Student: The site on this cyanobacterial PIN domain-containing protein mixes greasy side chains with acidic and basic ones. How does a 74-residue minibinder cover such a surface, when burying a charge means stripping away its water?

The target sequence is MNGMKLDYLIDTNIFISLFNDQLSEPIPDSQLGYSIITKIELLSFTSLSEEEEKLIRTSLKSLSEISLNSNIADIAEKTIQLRQKYNLKIPDAIIVSSAWETQSILITNDQQLKKINEIEIISLGTKTP

The starting binder is MKIKISKNFLEWLIGAAALYTRVHGGLEDASDEAVIERYFENPDEDVLDRVSGYTVEQIKAVLRRKLEEYRASQ

Computed backbone of the complex, before any changes:
């Protein structure tokens, strides 16, 4: 972690929009990462085909994975604080804590997260039908 | 959930792999052409299978554009 700068952490909903060709703004061409929670969420779809699973894993392979095993005490403490302050569900709190710990900007289209003051959050435009 | 294989998605995959190659291959000070050459030395076969309809020059054009955009974002 200390040997690599992370610019942005990508939330689950951004990957879903990317996969469905629904983004009208590009994901920045920068140092990108994702939380282990996002990997779990993407790969947990019960209707996922083998081909879809392979594409998800390939998409993540080139990015930095932020796990709880790195700086686990700091991420856990931040998760506790964020849940208490903002009443976040655990998955969201871990994703935000991961961005906070790595000092990265969280990319998410979940507008409920915009209230969080501890990190910078940006959204990406989506296509309309 | 269905994953659509769009041109935008494929180009994003190629760009992510190029950036990974630069950062994890120790090529942060190298030219874009050196990064592209390194990418092709040990490519991600899953990505190449998805772009098999592209020529090598089309793939290189995407790589150059993505690497240039990365430098501009610095």
């Amino acid at each position: 972690m200390n040997g690599m700068k992370l610019d942005y952490l990508i939330d689950t909903n951004i990957f879903i929009s990317l996969f469905n060709d629904q983004l009208s703004e590009p994901i920045p061409d920068s140092q990108l990462g994702y939380s282990i929670i996002t990997k779990i969420e993407l790969l947990s779809f019960t209707s996922l085909s083998e081909e879809e699973e392979k594409l998800i894993r390939t998409s993540l392979k080139s990015l930095s994975e932020i796990s709880l095993n790195s700086n686990i005490a700091d991420i856990a403490e931040k998760t506790i604080q964020l849940r208490q302050k903002y009443n976040l569900k655990i998955p969201d709190a871990i994703i935000v804590s991961s961005a906070w710990e790595t000092q990265s900007i969280l990319i998410t289209n979940d507008q409920q997260l915009k209230k969080i003051n501890e990190i910078e959050i940006i959204s990406l435009g989506t296509k309309t039908p | 959930m269905k994953i659509k294989i769009s041109k935008n998605f494929l180009e994003w995959l190629i760009g992510a792999a190029a950036l990974y190659t630069r950062v994890h291959g120790g090529l942060e000070d190298a030219s874009d052409e050196a990064v592209i050459e390194r990418y092709f030395e040990n490519p991600d076969e899953d990505v190449l299978d998805r772009v098999s309809g592209y020529t090598v020059e089309q793939i290189k054009a995407v790589l150059r554009r993505k690497l240039e955009e990365y430098r501009a974002s610095q």

Tutor: We can compare each design with the best so far, called the reference. Every mutation is in the binder. All structures and binding effects here are inferred by computation, not observed.

Student: How does Ile3 to Tyr with Tyr20 to Thr stack up against the start?

Tutor: Behind it, in the prediction. Ile3 nestles among the target's Phe19, Leu55 and Ile56, while Tyr20 rests on target Ser62. Tyrosine may fit that greasy patch poorly, but the design cannot be placed reliably, so the cause is uncertain.

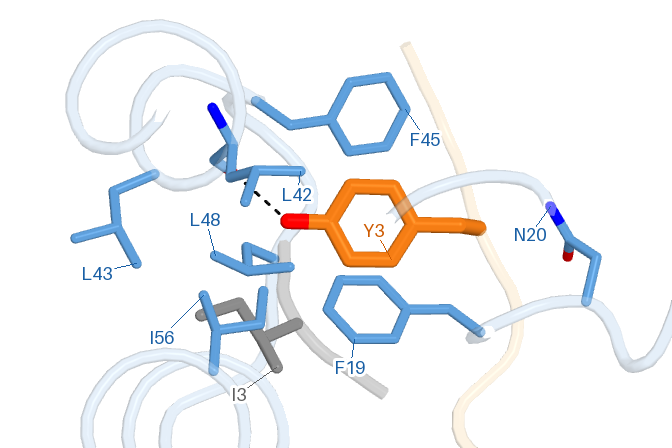
Ile3 to Tyr near target Phe19, Phe45 and Ile56, with the old binder overlaid on the new pose, the old side chain gray, the new one orange and target residues blue. Dashes in these pictures mark polar contacts in a single prediction; the discussion ignores those that don't recur across predictions.

Student: Would Asp46 to Gln with Lys66 to Tyr be expected to raise or lower binding?

Tutor: Lower it, most likely. Asp46 lies against target Lys54, and Lys66 forms a salt bridge with target Asp29. Both mutations remove a complementary charge, a plausible cost, though there is no dependable new structure to check.

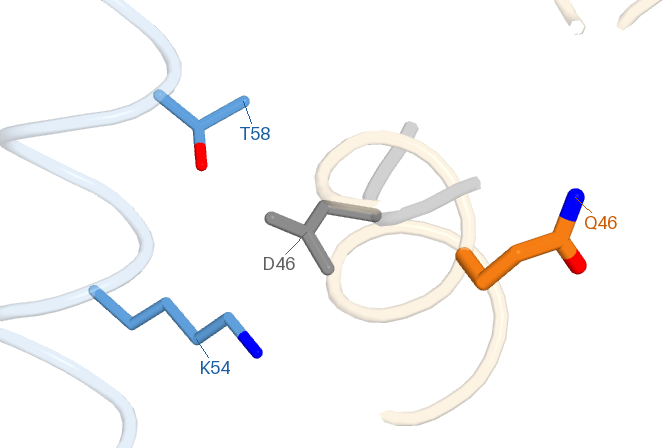
Asp46 to Gln beside target Lys54 and Thr58.

Student: Would ordering Trp12 to Leu give me a better binder?

Tutor: No, a worse one is predicted. The tryptophan spans the target's Leu18, Ile27, Ser59 and Leu63 from the binder's first helix. The new binding mode is uncertain, but leucine probably cannot cover what a broad, flat ring does.

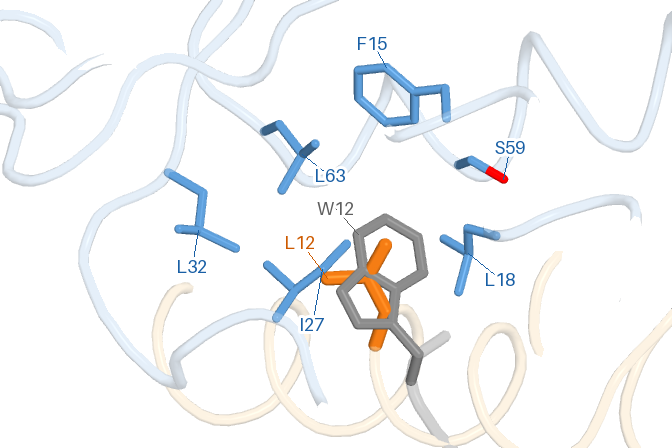
Trp12 to Leu among target Phe15, Leu18, Ile27 and Leu63.

Student: Should Lys4 to Arg with Asn8 to Glu go into affinity maturation?

Tutor: It's optional, as predicted binding is about the same. Position 4 loses contact with target Asn20 but keeps its backbone hydrogen bond to target Phe19, which either residue can supply. Glu8 sits near the like charge of target Asp21 without evident net cost. The start remains the reference.

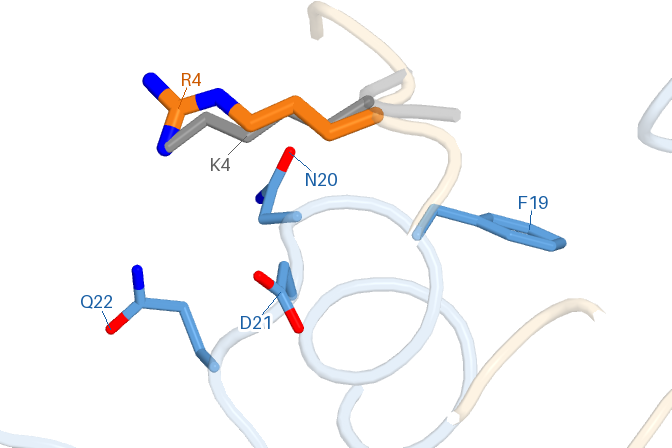
Lys4 to Arg beside target Phe19, Asn20 and Asp21.

Student: How does Arg50 to Ile change affinity?

Tutor: It raises predicted affinity greatly, and this becomes the reference. Arg50, in the third helix, pairs with target Glu51 and touches target Leu55. Isoleucine gives up the salt bridge and lies against the target's Leu55 and Thr58. Meanwhile, binder Asp46 and Asp49 gain bridges to target Lys61 and Lys54, respectively. A compact hydrophobic residue may let the whole helix settle better.

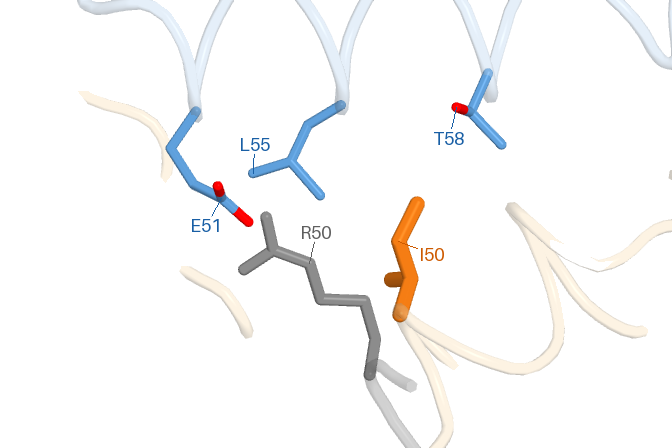
Arg50 to Ile beside target Glu51, Leu55 and Thr58.

Student: Where does Tyr20 to Ala with Glu69 to Arg stand against that reference?

Tutor: Far ahead in predicted binding, so both carry forward. Glu69 holds a negative charge near target Asp29, and arginine turns that likely repulsion into a salt bridge. Ala20 still touches target Ser62, and binder Leu19 now reaches target Asp29. The charge reversal is an appealing explanation, but this pair alone cannot establish it.

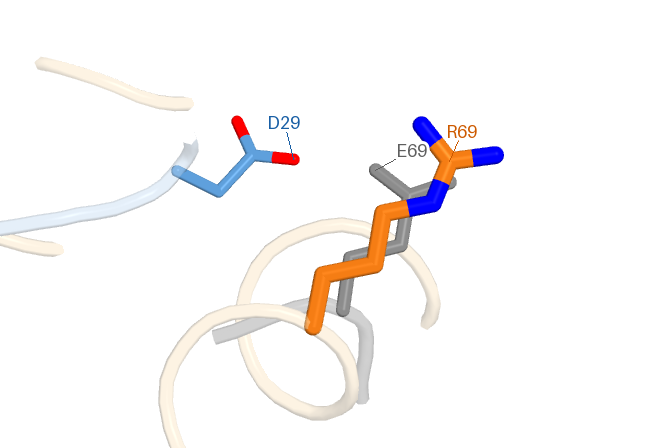
Glu69 to Arg beside target Asp29.

Student: Should I expect Ala16 to Leu to raise or lower binding?

Tutor: Expect it to lower binding. Ala16 only grazes the target's Ser62 and Leu63, whereas leucine presses against its Ser59 and Leu63. However, binder Ala20 loses target Ser62, and binder Asp46 loses target Thr58. The extra bulk may prop neighboring surfaces apart.

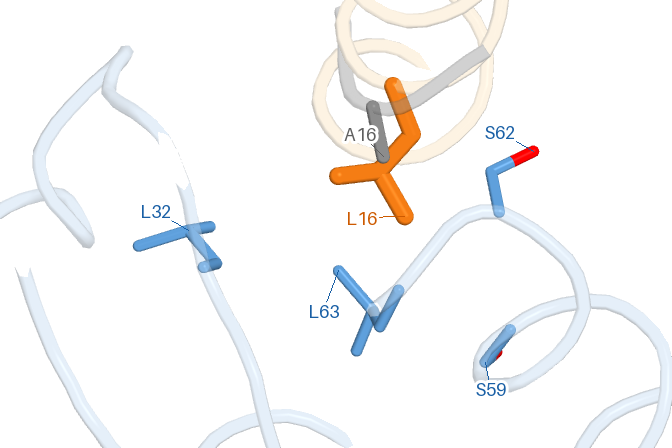
Ala16 to Leu near target Ser59, Ser62 and Leu63.

Student: Would I get a better binder by ordering Ile5 to Lys with Leu19 to Ile?

Tutor: Yes, by prediction, and it becomes the reference. Lys5 keeps the contact with target Leu55 and adds a salt bridge to target Glu51, since lysine offers both a hydrocarbon stem and a charged tip. Ile19 touches the target's Asp29 and Ser30 as leucine does. The bridge may help, but the credit belongs to the pair.

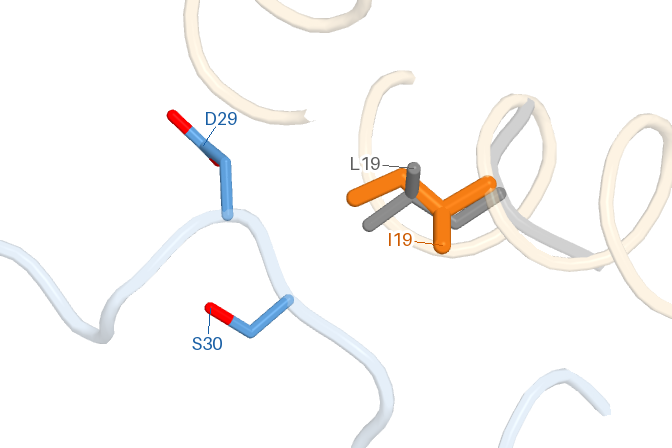
Leu19 to Ile beside target Asp29 and Ser30.

Student: Does Ile19 to Leu with Asp46 to Leu belong in affinity maturation?

Tutor: No, it seems to undermine modelled binding. Position 19 keeps its partners. Asp46 touches the target's Lys54 and Thr58 and pairs with its Lys61, whereas Leu46 hardly reaches the surface. An acid probably suits those lysines better, though the reversal at 19 may also contribute.

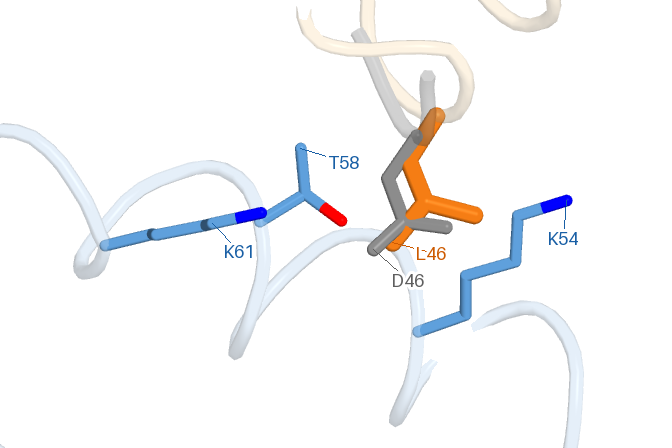
Asp46 to Leu near target Lys54, Thr58 and Lys61.

Student: What does Asp49 to Leu with Lys66 to Met do to affinity?

Tutor: It lowers predicted affinity sharply. Asp49 loses its salt bridge to target Lys54, Lys66 loses its bridge to target Asp29, and neither replacement makes much contact. Binder Tyr70 also loses a hydrogen bond to target Gln31. Greasy side chains apparently offer these charged partners little, though the two costs cannot be separated.

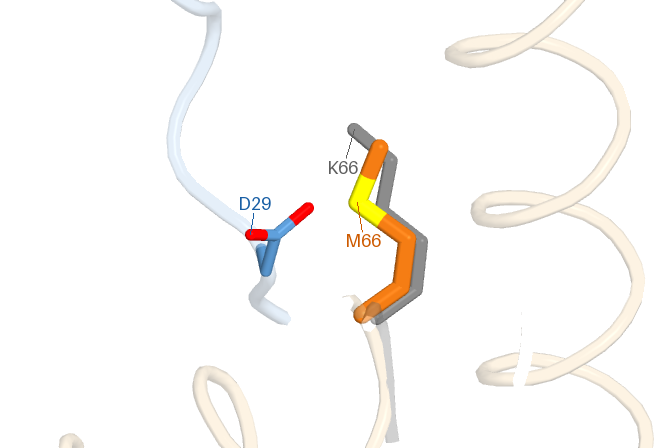
Lys66 to Met beside target Asp29.

Student: How does Lys4 to Arg with Ile50 to Leu compare with the reference?

Tutor: Roughly level in the prediction, so the reference stays. Arg4 keeps the backbone bond to target Phe19, and Leu50 holds target Leu55 while letting go of target Thr58. The bridge from binder Asp49 to target Lys54 also disappears, which suggests that it is dispensable here.

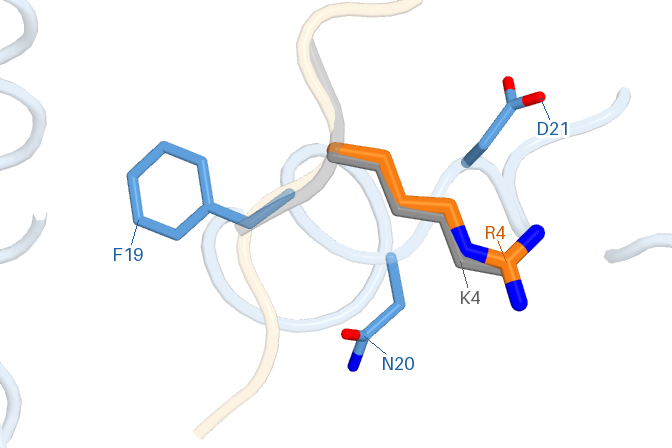
Lys4 to Arg near target Phe19, Asn20 and Asp21.

Student: Would Ala20 to Tyr be expected to strengthen or weaken binding?

Tutor: Neither, since predicted binding is about unchanged. Tyrosine keeps target Ser62 and adds target Leu63 to no clear benefit, so alanine stays. Because this undoes half of an earlier pair, it points to Arg69 as the main source of that gain.

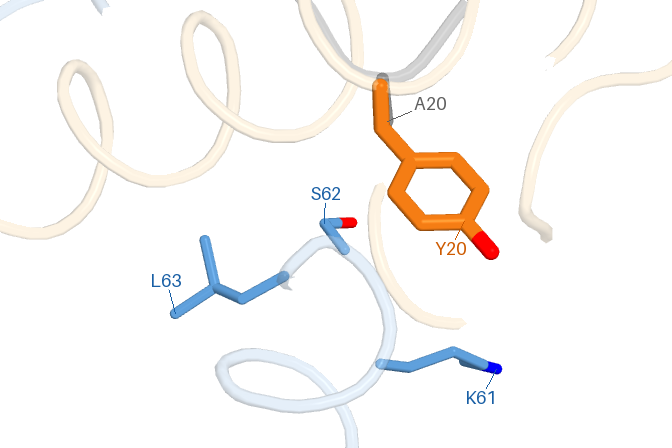
Ala20 to Tyr beside target Lys61, Ser62 and Leu63.

Student: Would ordering Trp12 to Ile with Ile19 to Tyr improve on what I have?

Tutor: No, the predicted binder is far worse. Ile12 keeps the target's Leu18 and Ile27 but loses its Phe15, Ser59 and Leu63. Tyr19 trades target Asp29 for target Gln31. Either could hurt, but the result echoes Trp12 to Leu, suggesting that a branched side chain leaves this patch underfilled.

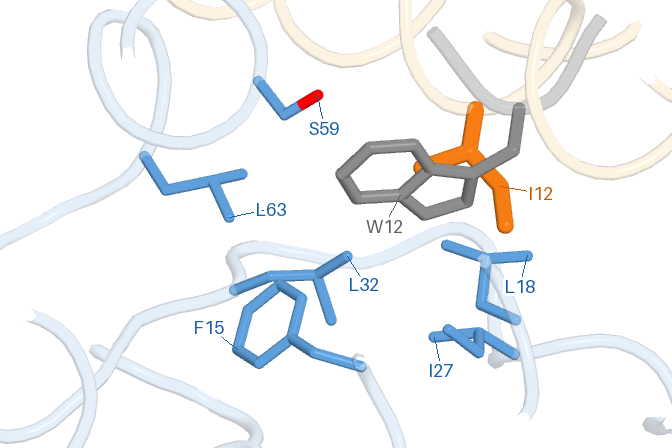
Trp12 to Ile among target Phe15, Leu18, Ile27, Ser59 and Leu63.

Student: Should affinity maturation include Asn8 to Tyr with Tyr70 to Phe?

Tutor: That's optional, with computed binding seemingly unaffected. Asn8 scarcely meets the target, while Tyr8 lies on its Leu18 and Pro26 and hydrogen bonds to its Ile27 backbone. Phe70 lacks the hydroxyl that bonds to target Gln31, and it loses target Asp29 too. Gains and losses may cancel, and neither mutation is kept.

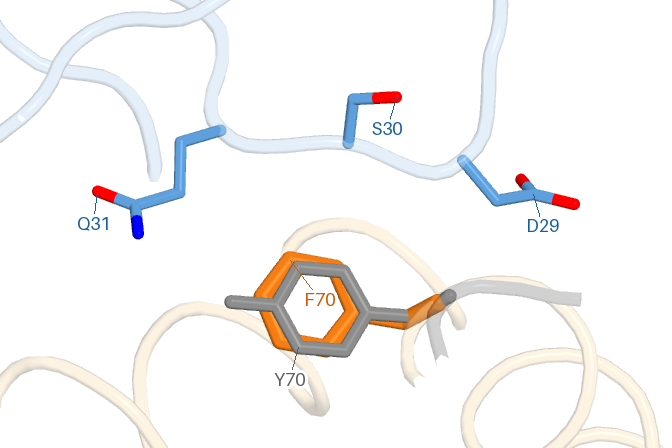
Tyr70 to Phe beside target Asp29, Ser30 and Gln31.

Student: How does Lys2 to Ser with Gln74 to Arg affect affinity?

Tutor: It probably leaves it unchanged, by the prediction. Position 2 loses its backbone hydrogen bond to target Glu52, while position 74 goes from a glancing contact to a salt bridge with target Asp7. Chain ends are often mobile, so both interactions may be worth little.

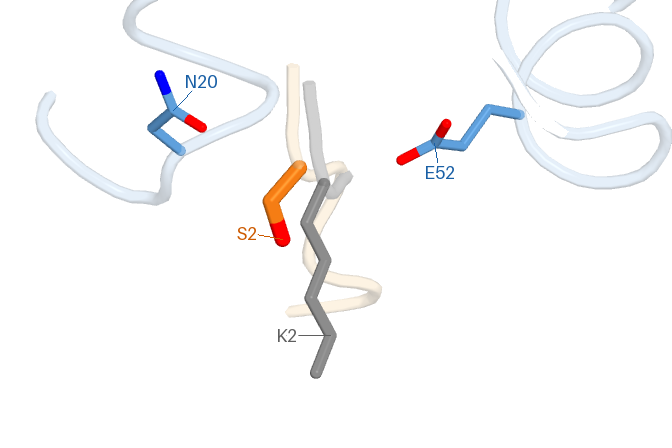
Lys2 to Ser near target Asn20 and Glu52.

Student: How does Lys5 to Arg with Ala17 to Val stack up?

Tutor: About level in modelled binding. Arg5 preserves the bridge to target Glu51 but slips off target Leu55, so either positive residue seems to serve. Val17, like alanine, only brushes target Ser62.

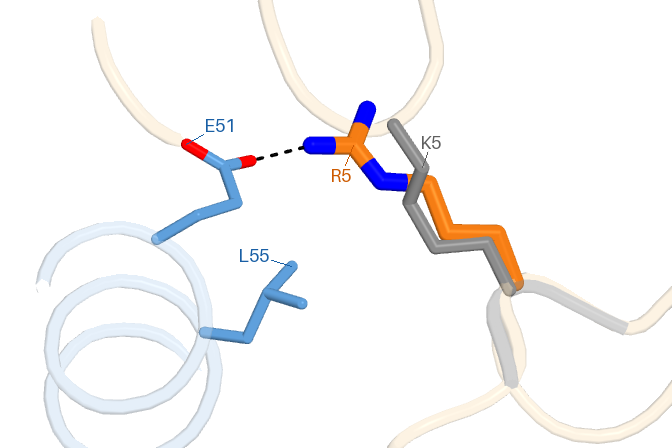
Lys5 to Arg beside target Glu51 and Leu55.

Student: Would Phe9 to Tyr with Trp12 to Phe move binding up or down?

Tutor: Neither is expected. Tyr9 keeps the target's Leu18, Phe19 and Leu55 and adds hydrogen bonds to its Ser59 and Leu55 backbone. Phe12 retains all of tryptophan's partners except target Phe15. A smaller aromatic ring may suffice at 12, although Tyr9 could be offsetting a loss.

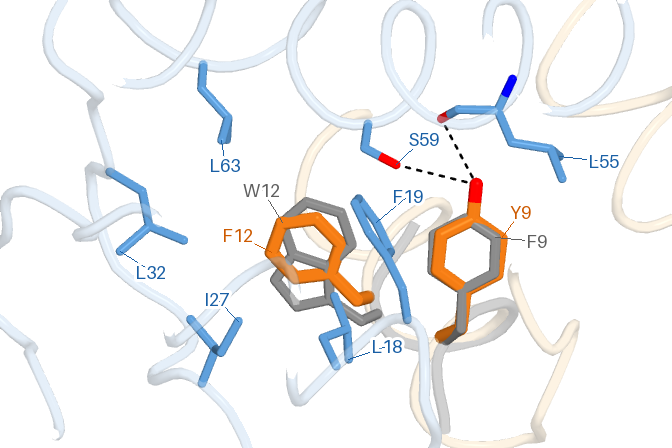
Trp12 to Phe and Phe9 to Tyr among target Leu18, Phe19, Leu55, Ser59 and Leu63.

Student: If I order Phe9 to Ile with Ala17 to Tyr, is it a better binder?

Tutor: No, it is predicted to be worse. Ile9 meets the same three target residues as phenylalanine, and Tyr17 still only skims target Ser62. Contacts elsewhere come and go without clearly explaining the result. Losing the ring at 9 or adding bulk at 17 could be responsible.

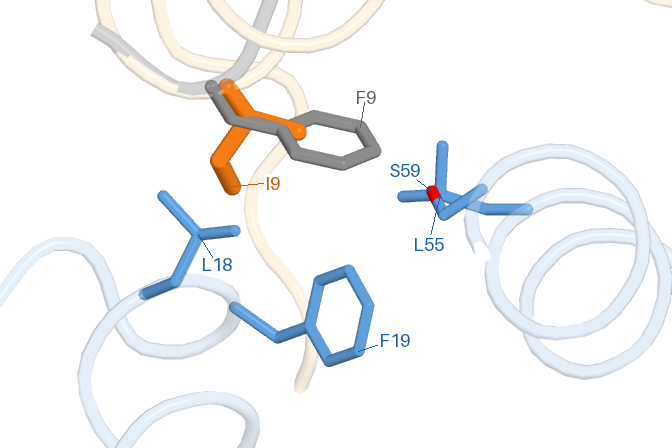
Phe9 to Ile among target Leu18, Phe19 and Leu55.

Student: Is Ser6 to Glu one for affinity maturation?

Tutor: Optional, because predicted binding hardly moves. Both residues touch target Asp21, and binder Lys4 now does too. Two neighboring acids might repel, but a loop position may let glutamate point its charge toward water. The reference stays.

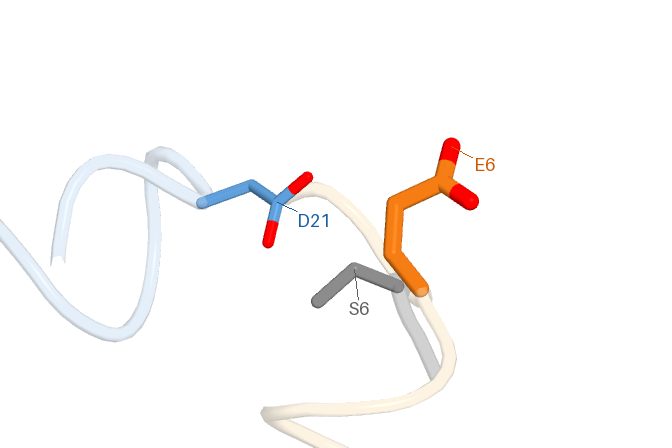
Ser6 to Glu beside target Asp21.

Student: Which design is best overall?

Tutor: The one carrying Ile5 to Lys, Leu19 to Ile, Tyr20 to Ala, Arg50 to Ile and Glu69 to Arg. It is predicted to bind far better than the start, with a confidently modelled interface.

Its sequence is MKIKKSKNFLEWLIGAAAIATRVHGGLEDASDEAVIERYFENPDEDVLDIVSGYTVEQIKAVLRRKLERYRASQ

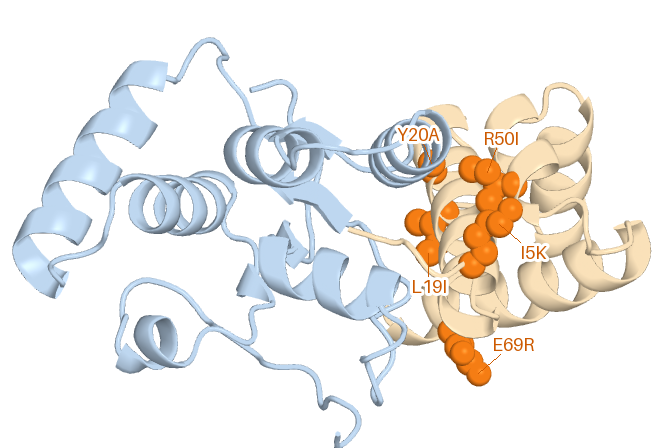
The final complex, with the target pale blue, the binder pale orange and side chains that differ from the start as orange spheres.

Student: So what does this target want from a binder?

Tutor: The predictions favor a hydrophobic center, with binder Ile3, Phe9 and Trp12 covering the patch around the target's Leu18, Phe19, Ile27 and Leu55. They favor an aromatic ring at 12 and probably at 9, a small residue at 16, and isoleucine or leucine at 50. Binder position 4 contributes a backbone hydrogen bond with either lysine or arginine.

Around that center, they favor complementary charges: binder Lys66 and Arg69 at target Asp29, a positive residue at binder position 5 for target Glu51, and binder Asp46 near the target's Lys54 and Lys61. Much of that evidence comes from paired mutations, so individual shares are uncertain.

They argue against leucine or isoleucine at 12, bulk at 16, arginine at 50, an acid facing target Asp29, and uncharged replacements at 46 and 66. An extra contact, such as tyrosine makes at 20, need not improve predicted binding.